# Nanobody design review: prefoldin subunit alpha

The target is prefoldin subunit alpha from a Micrarchaeota archaeon.

Target sequence: MKQEEILAHARMYSQQKQAVEKEVEKLSVSLMELRNSVKTVEELEENAGLVPIGGGAFVHADLHKEKVVIPIGSGYAKEYTPKDADKEISKRIELTENALKKMRGELGKIDEQMARLEKEYRALKKE

Starting nanobody, numbered sequentially along the chain: DVQLVESGGGLVQPGGSLRLSCAASESIFSGNAMAWYRQGPGEQRELVAVILSLGFTTYADSVKGRFTISRDNAKNMVYLLMSNLRPEDTAVYYCNRPFDGPWGQGTQVTVSS

Backbone model:
């Protein structure tokens, strides 16, 4: 493999590594939010609550724990009982954990290929 | 096993489009990144685009915004959709997994008025 080919592959793998790492960050945040949500559903109390509105501000709200509204995509949401909400959120946690495992596996493959490129580059420079 | 078979090349006018296909053996394709390369007349083979097994893509600057790499993991197929083609895109196009393997025969793309 010639020097120009090694550098081109390394550049593309570096860019792909950054993109995969960004996706891992997004999924990691989503997983944290899902885990917090399932805790909230399991500990939900009726009466007053504080709803964040951004910038560190909150509004007071009355909470009704009989129904939980969960987004299901495309701007739609569905009502669940707390038990069914727990089940749905737990399913999403498992799916997100599986996606993270796959993404981290992909990072491992990228790292292996980049290490191989480094070895080839060093061998080329010593000849 | 069948190694690599590129297809879909041809003669096209500047500004035109072509869709290249690559059938790869499972041993080459499964779980691996796949890439398109090209070699113009008298030039060295150059990397055009890479797609990871999970679908992440990167492109050479010369084709970014005009070419789209994709894959079908169920069929062990890789595609390159080439749009807004220019005379400098004239080359034999090859697919392969990065860093490895024998090369296929490639598919000729000629962009000429």
């Amino acid at each position: 493999m010639k020097q120009e080919e090694i550098l081109a592959h390394a550049r593309m793998y570096s860019q792909q590594k950054q993109a995969v790492e960004k996706e891992v960050e997004k999924l990691s945040v989503s997983l944290m939010e899902l885990r917090n949500s399932v805790k909230t559903v399991e500990e939900l109390e009726e009466n007053a609550g504080l709803v964040p509105i951004g910038g560190g501000a909150f509004v007071h709200a009355d909470l009704h724990k009989e129904k939980v509204v969960i987004p299901i995509g495309s701007g739609y949401a569905k009502e669940y009982t707390p038990k069914d909400a727990d089940k749905e959120i737990s399913k999403r946690i498992e799916l997100t954990e599986n996606a993270l495992k796959k993404m981290r596996g992909e990072l491992g493959k990228i790292d292996e290929q980049m290490a191989r490129l480094e070895k080839e580059y060093r061998a080329l420079k010593k000849e | 096993d069948v190694q690599l078979v590129e297809s879909g090349g041809g003669l096209v006018q500047p500004g035109g489009s072509l869709r290249l296909s690559c059938a790869a053996s499972e041993s080459i394709f499964s779980g691996n990144a796949m890439a398109w390369y090209r070699q113009g007349p008298g030039e060295q083979r150059e990397l055009v685009a890479v797609i990871l097994s999970l679908g992440f893509t990167t492109y050479a600057d010369s084709v970014k915004g005009r070419f789209t790499i994709s894959r079908d993991n169920a069929k062990n197929m890789v595609y390159l959709l080439m749009s807004n083609l220019r005379p400098e895109d004239t080359a034999v196009y090859y697919c392969n997994r990065p860093f490895d393997g024998p090369w296929g025969q490639g598919t000729q793309v000629t962009v000429s008025s």

Every structure and every change in binding reported here is predicted, not measured.

## Trial 1: A33R+Y59L+F99E

Against the target, the A33R+Y59L+F99E variant is predicted to perform far worse than the starting design. The binder's Ala33 and Tyr59 only graze the target, but its Phe99, in CDR3, packs against target Met1, His9, Tyr13, Gln113 and Leu117. The variant cannot be placed reliably. Putting a charge on this largely nonpolar patch is a plausible cost, though the mutations are not separated.

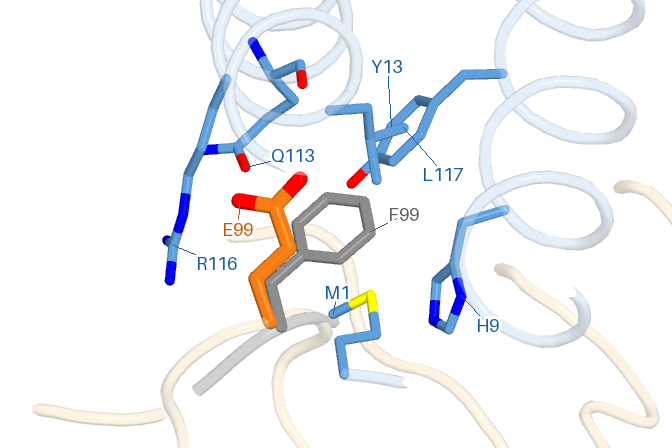
F99E, overlaid on the earlier pose, with the old side chain gray, the new one orange and target residues including Met1, His9, Tyr13 and Leu117 blue. Only one of the repeated predictions is pictured each time, with dashes for its possible hydrogen bonds; only those that persist from model to model count as bonds in the text.

## Trial 2: L52Y

Compared with the starting design, the binder carrying L52Y shows a large loss of predicted affinity. Leu52, in the binder's CDR2, sits against target Gln16, Glu106 and Ile110, bridging two helices. With tyrosine, no dependable binding mode emerges. The longer, rigid ring probably does not fit the space that leucine fills.

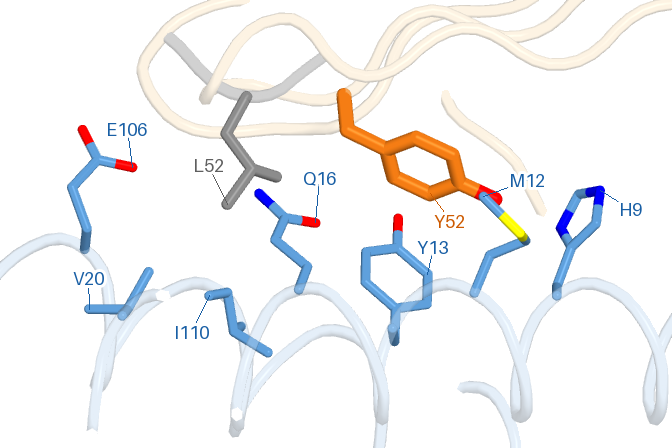
L52Y among target residues including Tyr13, Gln16, Glu106 and Ile110.

## Trial 3: L54A

Swapped into the starting design, L54A severely impairs predicted binding. The binder's Leu54, also in CDR2, lies against target Lys102, Met103 and Glu106, where methionine and the carbon stems of the charged residues offer a greasy surface. Alanine leaves the complex uncertain, presumably because a methyl group cannot reach far enough to cover that surface.

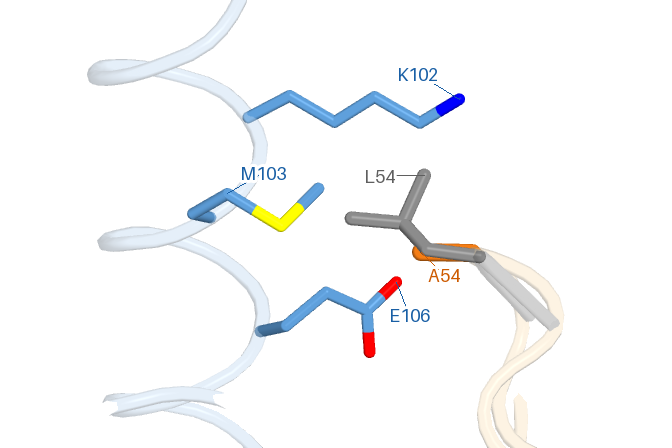
L54A beside target Lys102, Met103 and Glu106.

## Trial 4: T58A

Against the starting design, T58A likely wins on predicted binding. The binder's Thr58, in CDR2, contacts target Met12, Gln15 and Gln16 and hydrogen-bonds to Gln16. Alanine keeps the packing with Met12 and Gln16 but gives up the rest, and binder Pro98 eases away from target Tyr13.

These losses do not explain a gain, although a smaller side chain might let the loop settle with less strain. T58A is carried forward.

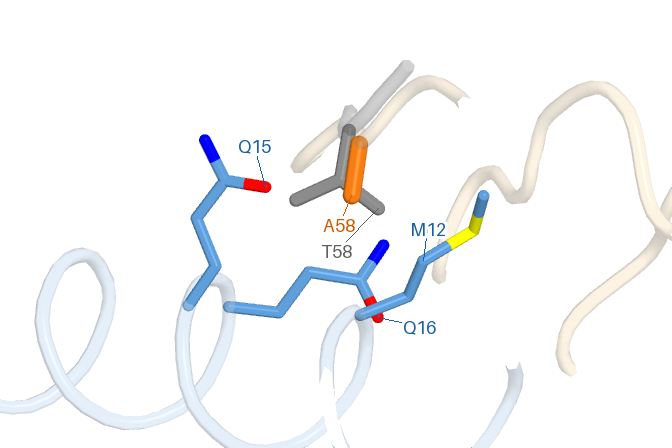
T58A beside target Met12, Gln15 and Gln16.

## Trial 5: V50M+S53R+F99E

The V50M+S53R+F99E variant is predicted to perform worse against the target than the best design so far. In the binder's CDR2, Met50 keeps valine's contacts and adds target Tyr13, while Arg53 loses serine's hydrogen bonds to target Glu106 and brings a positive charge close to target Lys109. Binder Glu99 trades packing against target Met1, Gln113, Arg116 and Leu117 for a hydrogen bond to Tyr13 and a salt bridge with Arg116.

Elsewhere, binder Tyr59 gains a backbone hydrogen bond to target Gln15, binder Gly31 loses its bond to target Lys109, and some framework packing disappears. Repulsion and lost packing may together outweigh the new polar contacts.

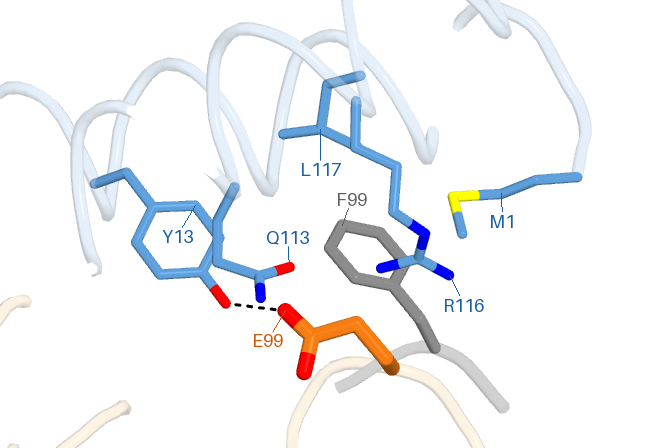
F99E with target Met1, Tyr13, Gln113, Arg116 and Leu117.

## Trial 6: I51Q

Compared with the best design so far, the binder carrying I51Q shows a steep drop in computed affinity. Its Ile51, in CDR2, only brushes target Gln16, so direct contacts do not explain why the variant lacks a credible placement. This position usually faces a nanobody's own core, where a polar amide could unsettle the loop.

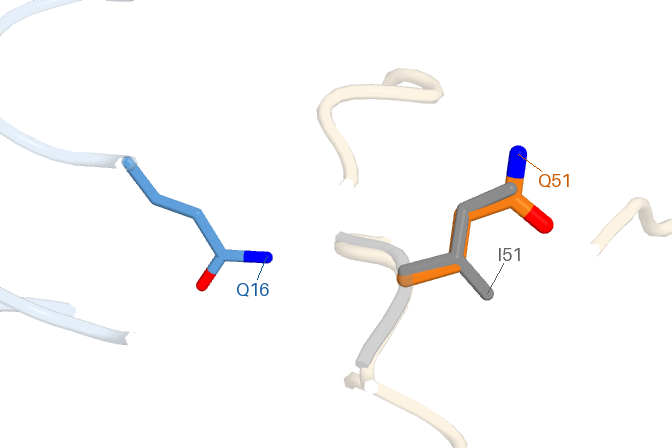
I51Q near target Gln16.

## Trial 7: I51Y+F99Q+D100L

Introduced into the best design so far, I51Y+F99Q+D100L greatly weakens modelled binding. The mutations replace the binder's Ile51, make its nonpolar position 99 polar, and remove the charge through which its Asp100 pairs with target Arg116. The resulting complex is too uncertain to read, and any of these changes could contribute.

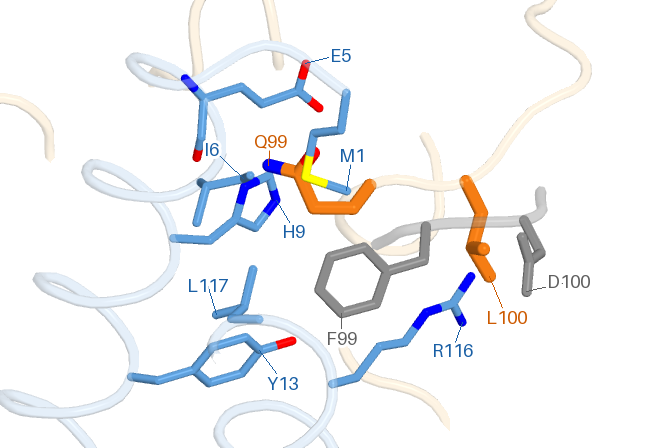
F99Q+D100L, overlaid on the earlier pose, with target residues including Met1, His9, Arg116 and Leu117.

## Trial 8: V50Y

Against the best design so far, V50Y likely loses on predicted binding, by a wide margin. The binder's Val50 rests against target Met12 and Gln16 and makes a backbone hydrogen bond to Gln16. Tyrosine yields no trustworthy arrangement, suggesting that a bulky ring crowds this close approach to the helix.

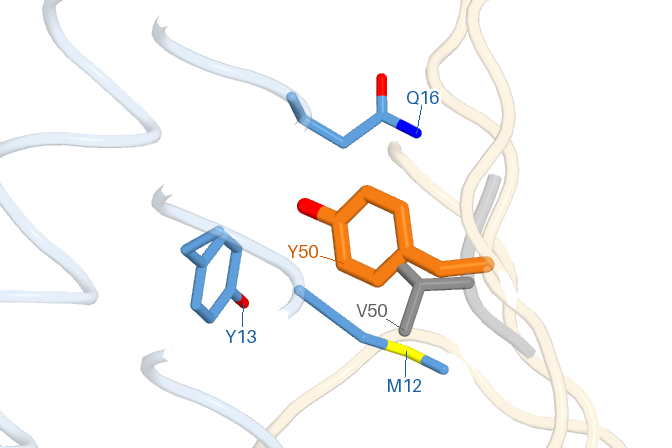
V50Y beside target Met12, Tyr13 and Gln16.

## Trial 9: L52K

Against the target, the L52K variant is expected to perform far worse than the best design so far. The binder's Leu52 is surrounded by target Tyr13, Gln16, Glu106 and Ile110. Lysine might seem a partner for that glutamate, yet the variant finds no convincing fit. Together with L52Y, this suggests a need for a compact, nonpolar side chain.

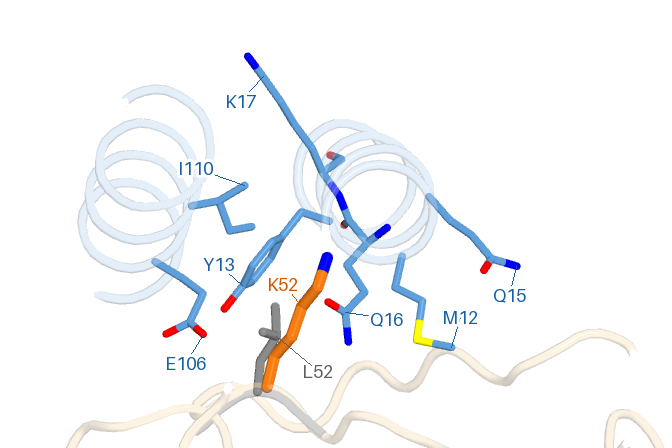
L52K, overlaid on the earlier pose, with target residues including Tyr13, Gln16, Glu106 and Ile110.

## Trial 10: S53P+Y59D+P98W

Relative to the best design so far, the binder carrying S53P+Y59D+P98W shows a large loss of predicted affinity. Its Ser53 hydrogen-bonds to target Glu106 through both backbone and side chain, and proline has neither the amide hydrogen nor the hydroxyl for this. Binder Tyr59 and Pro98 make only glancing contact but may support loop shape. With no reliable structure for the variant, the causes stay entangled.

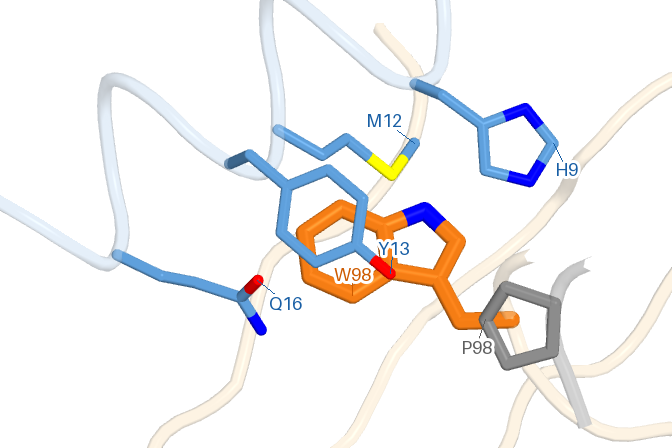
P98W, overlaid on the earlier pose, with target His9, Met12, Tyr13 and Gln16.

## Trial 11: F56A

Swapped into the best design so far, F56A sharply impairs computed binding. The binder's Phe56, in CDR2, covers target Ala19, Val20, Glu23 and Met103, while its backbone hydrogen-bonds to Gln16. The variant has no well-defined position on the target. Alanine could still make the backbone bond, so the missing ring is the likely cause.

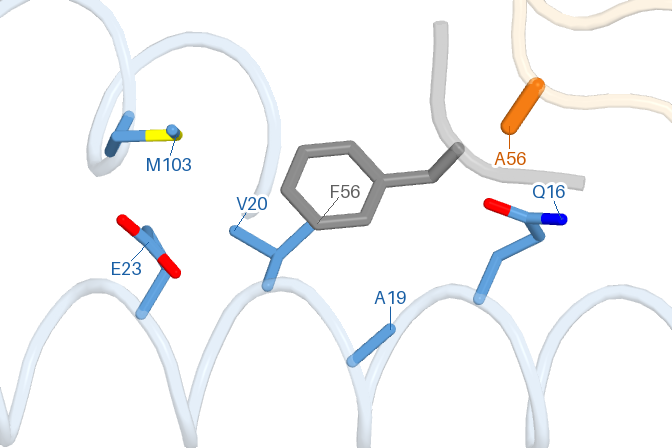
F56A with target Gln16, Ala19, Val20, Glu23 and Met103.

## Trial 12: I51F

Against the best design so far, I51F likely loses heavily on predicted binding. The binder's Ile51 has little contact with target Gln16 to lose, yet phenylalanine leaves the binding mode unresolved. Since both a polar and an aromatic replacement fare badly, isoleucine's particular shape may be what supports CDR2.

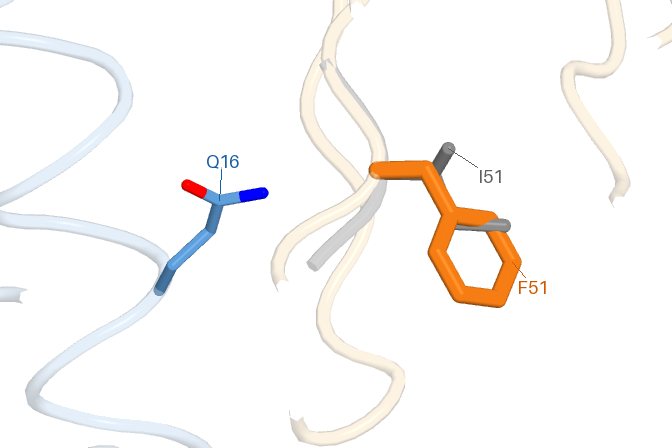
I51F, overlaid on the earlier pose, near target Gln16.

## Trial 13: I51S+L52Y+F56L

The I51S+L52Y+F56L variant is predicted to perform far worse against the target than the best design so far. In the binder, it shrinks Ile51, enlarges Leu52 beside target Ile110, and removes the Phe56 ring from target Val20 and Met103. No dependable complex results. L52Y is already very costly alone, so this trial says little about whether leucine could serve at position 56.

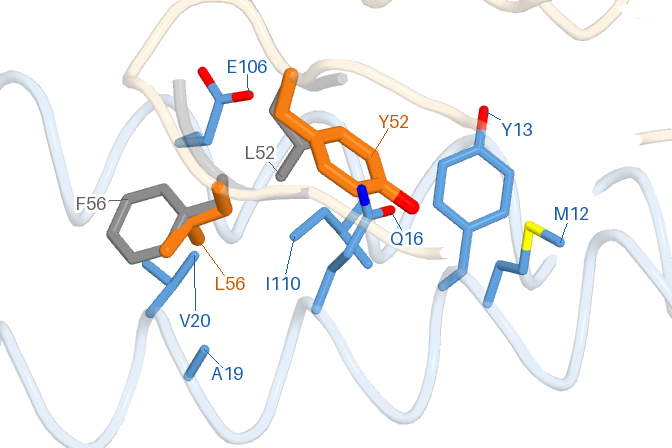
L52Y+F56L, overlaid on the earlier pose, with target residues including Gln16, Ala19, Val20 and Ile110.

## Trial 14: I51L+P98G+F99H

Compared with the best design so far, the binder carrying I51L+P98G+F99H shows a major loss of modelled affinity. Its new contacts cannot be assigned with confidence. Leucine alters the branching at binder position 51, glycine may loosen CDR3, and histidine offers a more polar ring to target Met1 and Leu117. None of these effects is isolated.

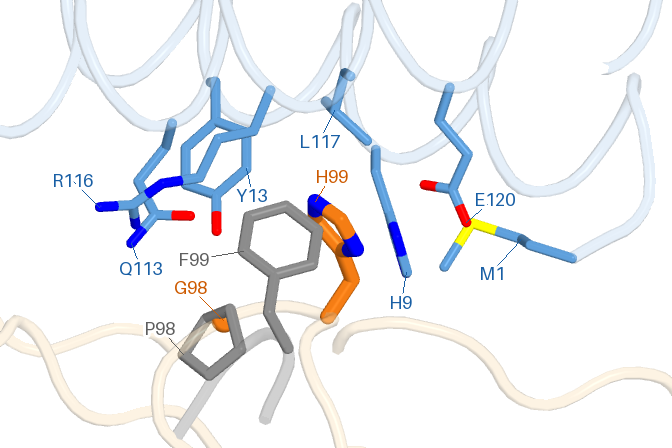
P98G+F99H with target residues including Met1, His9, Tyr13 and Leu117.

## Trial 15: T57A

Added to the best design so far, T57A boosts predicted binding. The binder's residue 57, in CDR2, only skims target Gln16, whether it is threonine or alanine. Its contacts therefore do not account for the gain, which may come from a change in the loop's preferred shape. T57A is carried forward with T58A.

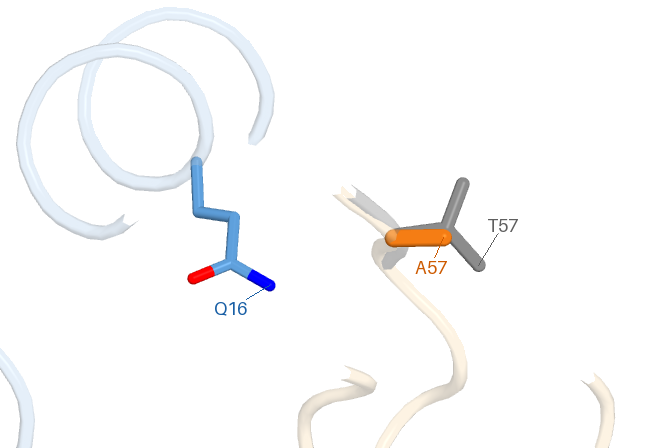
T57A near target Gln16.

## Trial 16: L54D+A58S+F99D

Against the best design so far, L54D+A58S+F99D likely loses badly on computed binding. Aspartates replace the binder's Leu54, which lies against target Met103, and its Phe99, which lies against target Met1 and Leu117. Serine returns a hydroxyl to binder position 58, beside target Met12. The variant cannot be positioned reliably, plausibly because short, charged side chains are costly to bury and cover these surfaces poorly.

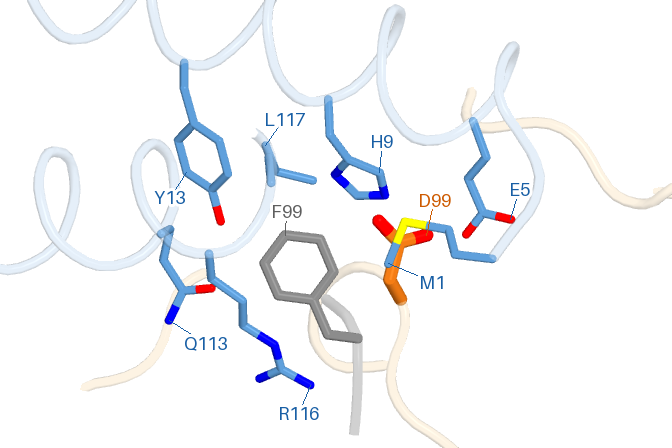
F99D, overlaid on the earlier pose, with target residues including Met1, His9, Arg116 and Leu117.

## Trial 17: L52S+A58N+F99P

Against the target, the L52S+A58N+F99P variant is predicted to perform far worse than the best design so far. The binder shifts position. Its Ser52 contacts target Met12 and hydrogen-bonds to Gln16, but lacks leucine's reach to Tyr13, Glu106 and Ile110. Binder Asn58 moves to target Ala8 and Arg11, hydrogen-bonding to the latter, and binder Pro99 retains only target Arg116.

Binder Tyr37 and Leu47 pick up target Glu5, while binder Gly31 and Gln44 let go of target Lys109 and Lys2, respectively. The new contacts apparently cannot make up for lost packing across both helices.

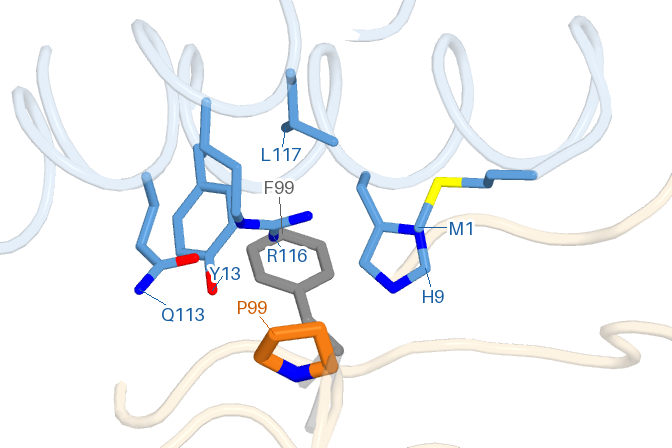
F99P with target residues including Met1, Gln113, Arg116 and Leu117.

## Trial 18: G31S+S53D+F99L

Compared with the best design so far, the binder carrying G31S+S53D+F99L shows a gain in predicted affinity. Its Ser31, in CDR1, keeps the backbone hydrogen bond to target Lys109. Binder Asp53 gains a salt bridge with that lysine and keeps the backbone bond to target Glu106, although it loses serine's side-chain bond and sits near the glutamate's like charge. Binder Leu99 still covers target Met1, Gln113, Arg116 and Leu117, but neither it nor binder Pro98 now packs against target His9.

The salt bridge is an appealing explanation, consistent with the opposite charge appearing in the poorer variant of trial 5, but no single mutation can take the credit. All three are carried forward.

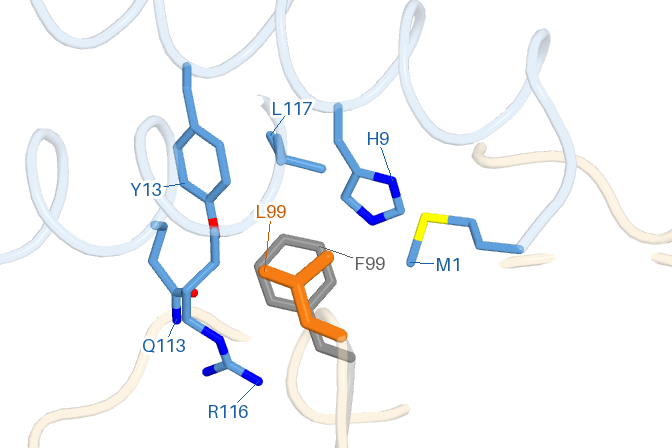
F99L with target residues including Met1, His9, Gln113, Arg116 and Leu117.

## Trial 19: V50L

Swapped into the best design so far, V50L leaves predicted binding about the same. The binder's Leu50 keeps the backbone hydrogen bond to target Gln16 but exchanges packing with target Met12 and Gln16 for Tyr13, which binder Pro98 now also contacts. The trade appears even, and Val50 stays.

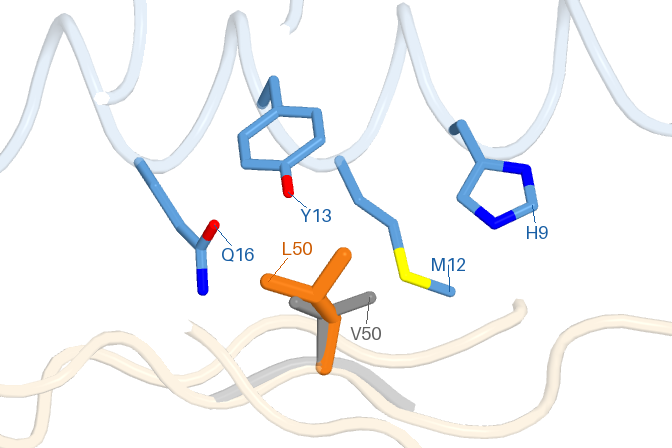
V50L with target His9, Met12, Tyr13 and Gln16.

## The final design

The best design overall comes from trial 18 and carries G31S+S53D+T57A+T58A+F99L. It is predicted to bind far better than the starting nanobody, and its interface is modelled with confidence.

Final sequence: DVQLVESGGGLVQPGGSLRLSCAASESIFSSNAMAWYRQGPGEQRELVAVILDLGFAAYADSVKGRFTISRDNAKNMVYLLMSNLRPEDTAVYYCNRPLDGPWGQGTQVTVSS

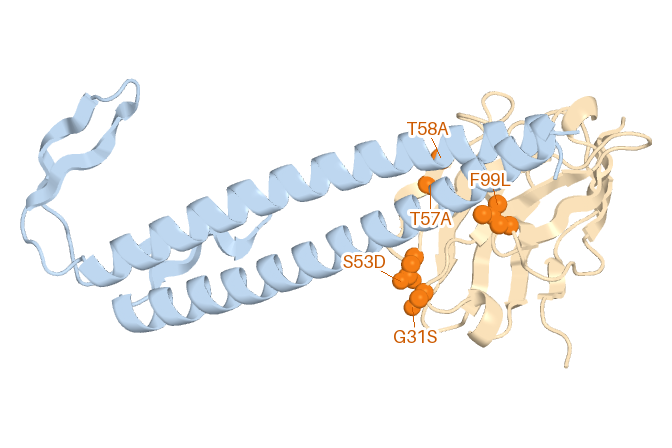
The final complex, with the target pale blue, the binder pale orange and the side chains that differ from the start as orange spheres.

## What this target wants from a binder

The predictions favor a hydrophobic CDR2 lying across two target helices. Binder Leu52 fits among target Tyr13, Gln16, Glu106 and Ile110, binder Leu54 covers target Lys102, Met103 and Glu106, and binder Phe56 spans target Ala19, Val20, Glu23 and Met103. Single mutations argue against tyrosine or lysine at 52 and against trimming 54 or 56 to alanine.

Around these anchors, the models prefer isoleucine at binder position 51 despite its slight contact, valine or leucine over tyrosine at 50, and alanine over threonine at 57 and 58. The binder's framework residues Tyr37, Gln44 and Leu47 meet the target's N-terminal stretch, and alternatives there remain untested.

The evidence at binder positions 31, 53, 99 and 100 comes only from combined mutations and is less firm. The favored design holds target Lys109 with the backbone of binder Ser31 and the charge of binder Asp53, and pairs binder Asp100 with target Arg116. At binder position 99, the predictions favor leucine or phenylalanine against target Met1 and Leu117, and every variant with a polar residue, a charge or proline there fares worse. Overall, they favor keeping the nonpolar anchors and placing complementary charges beside them, and they disfavor trading that packing for new polar contacts.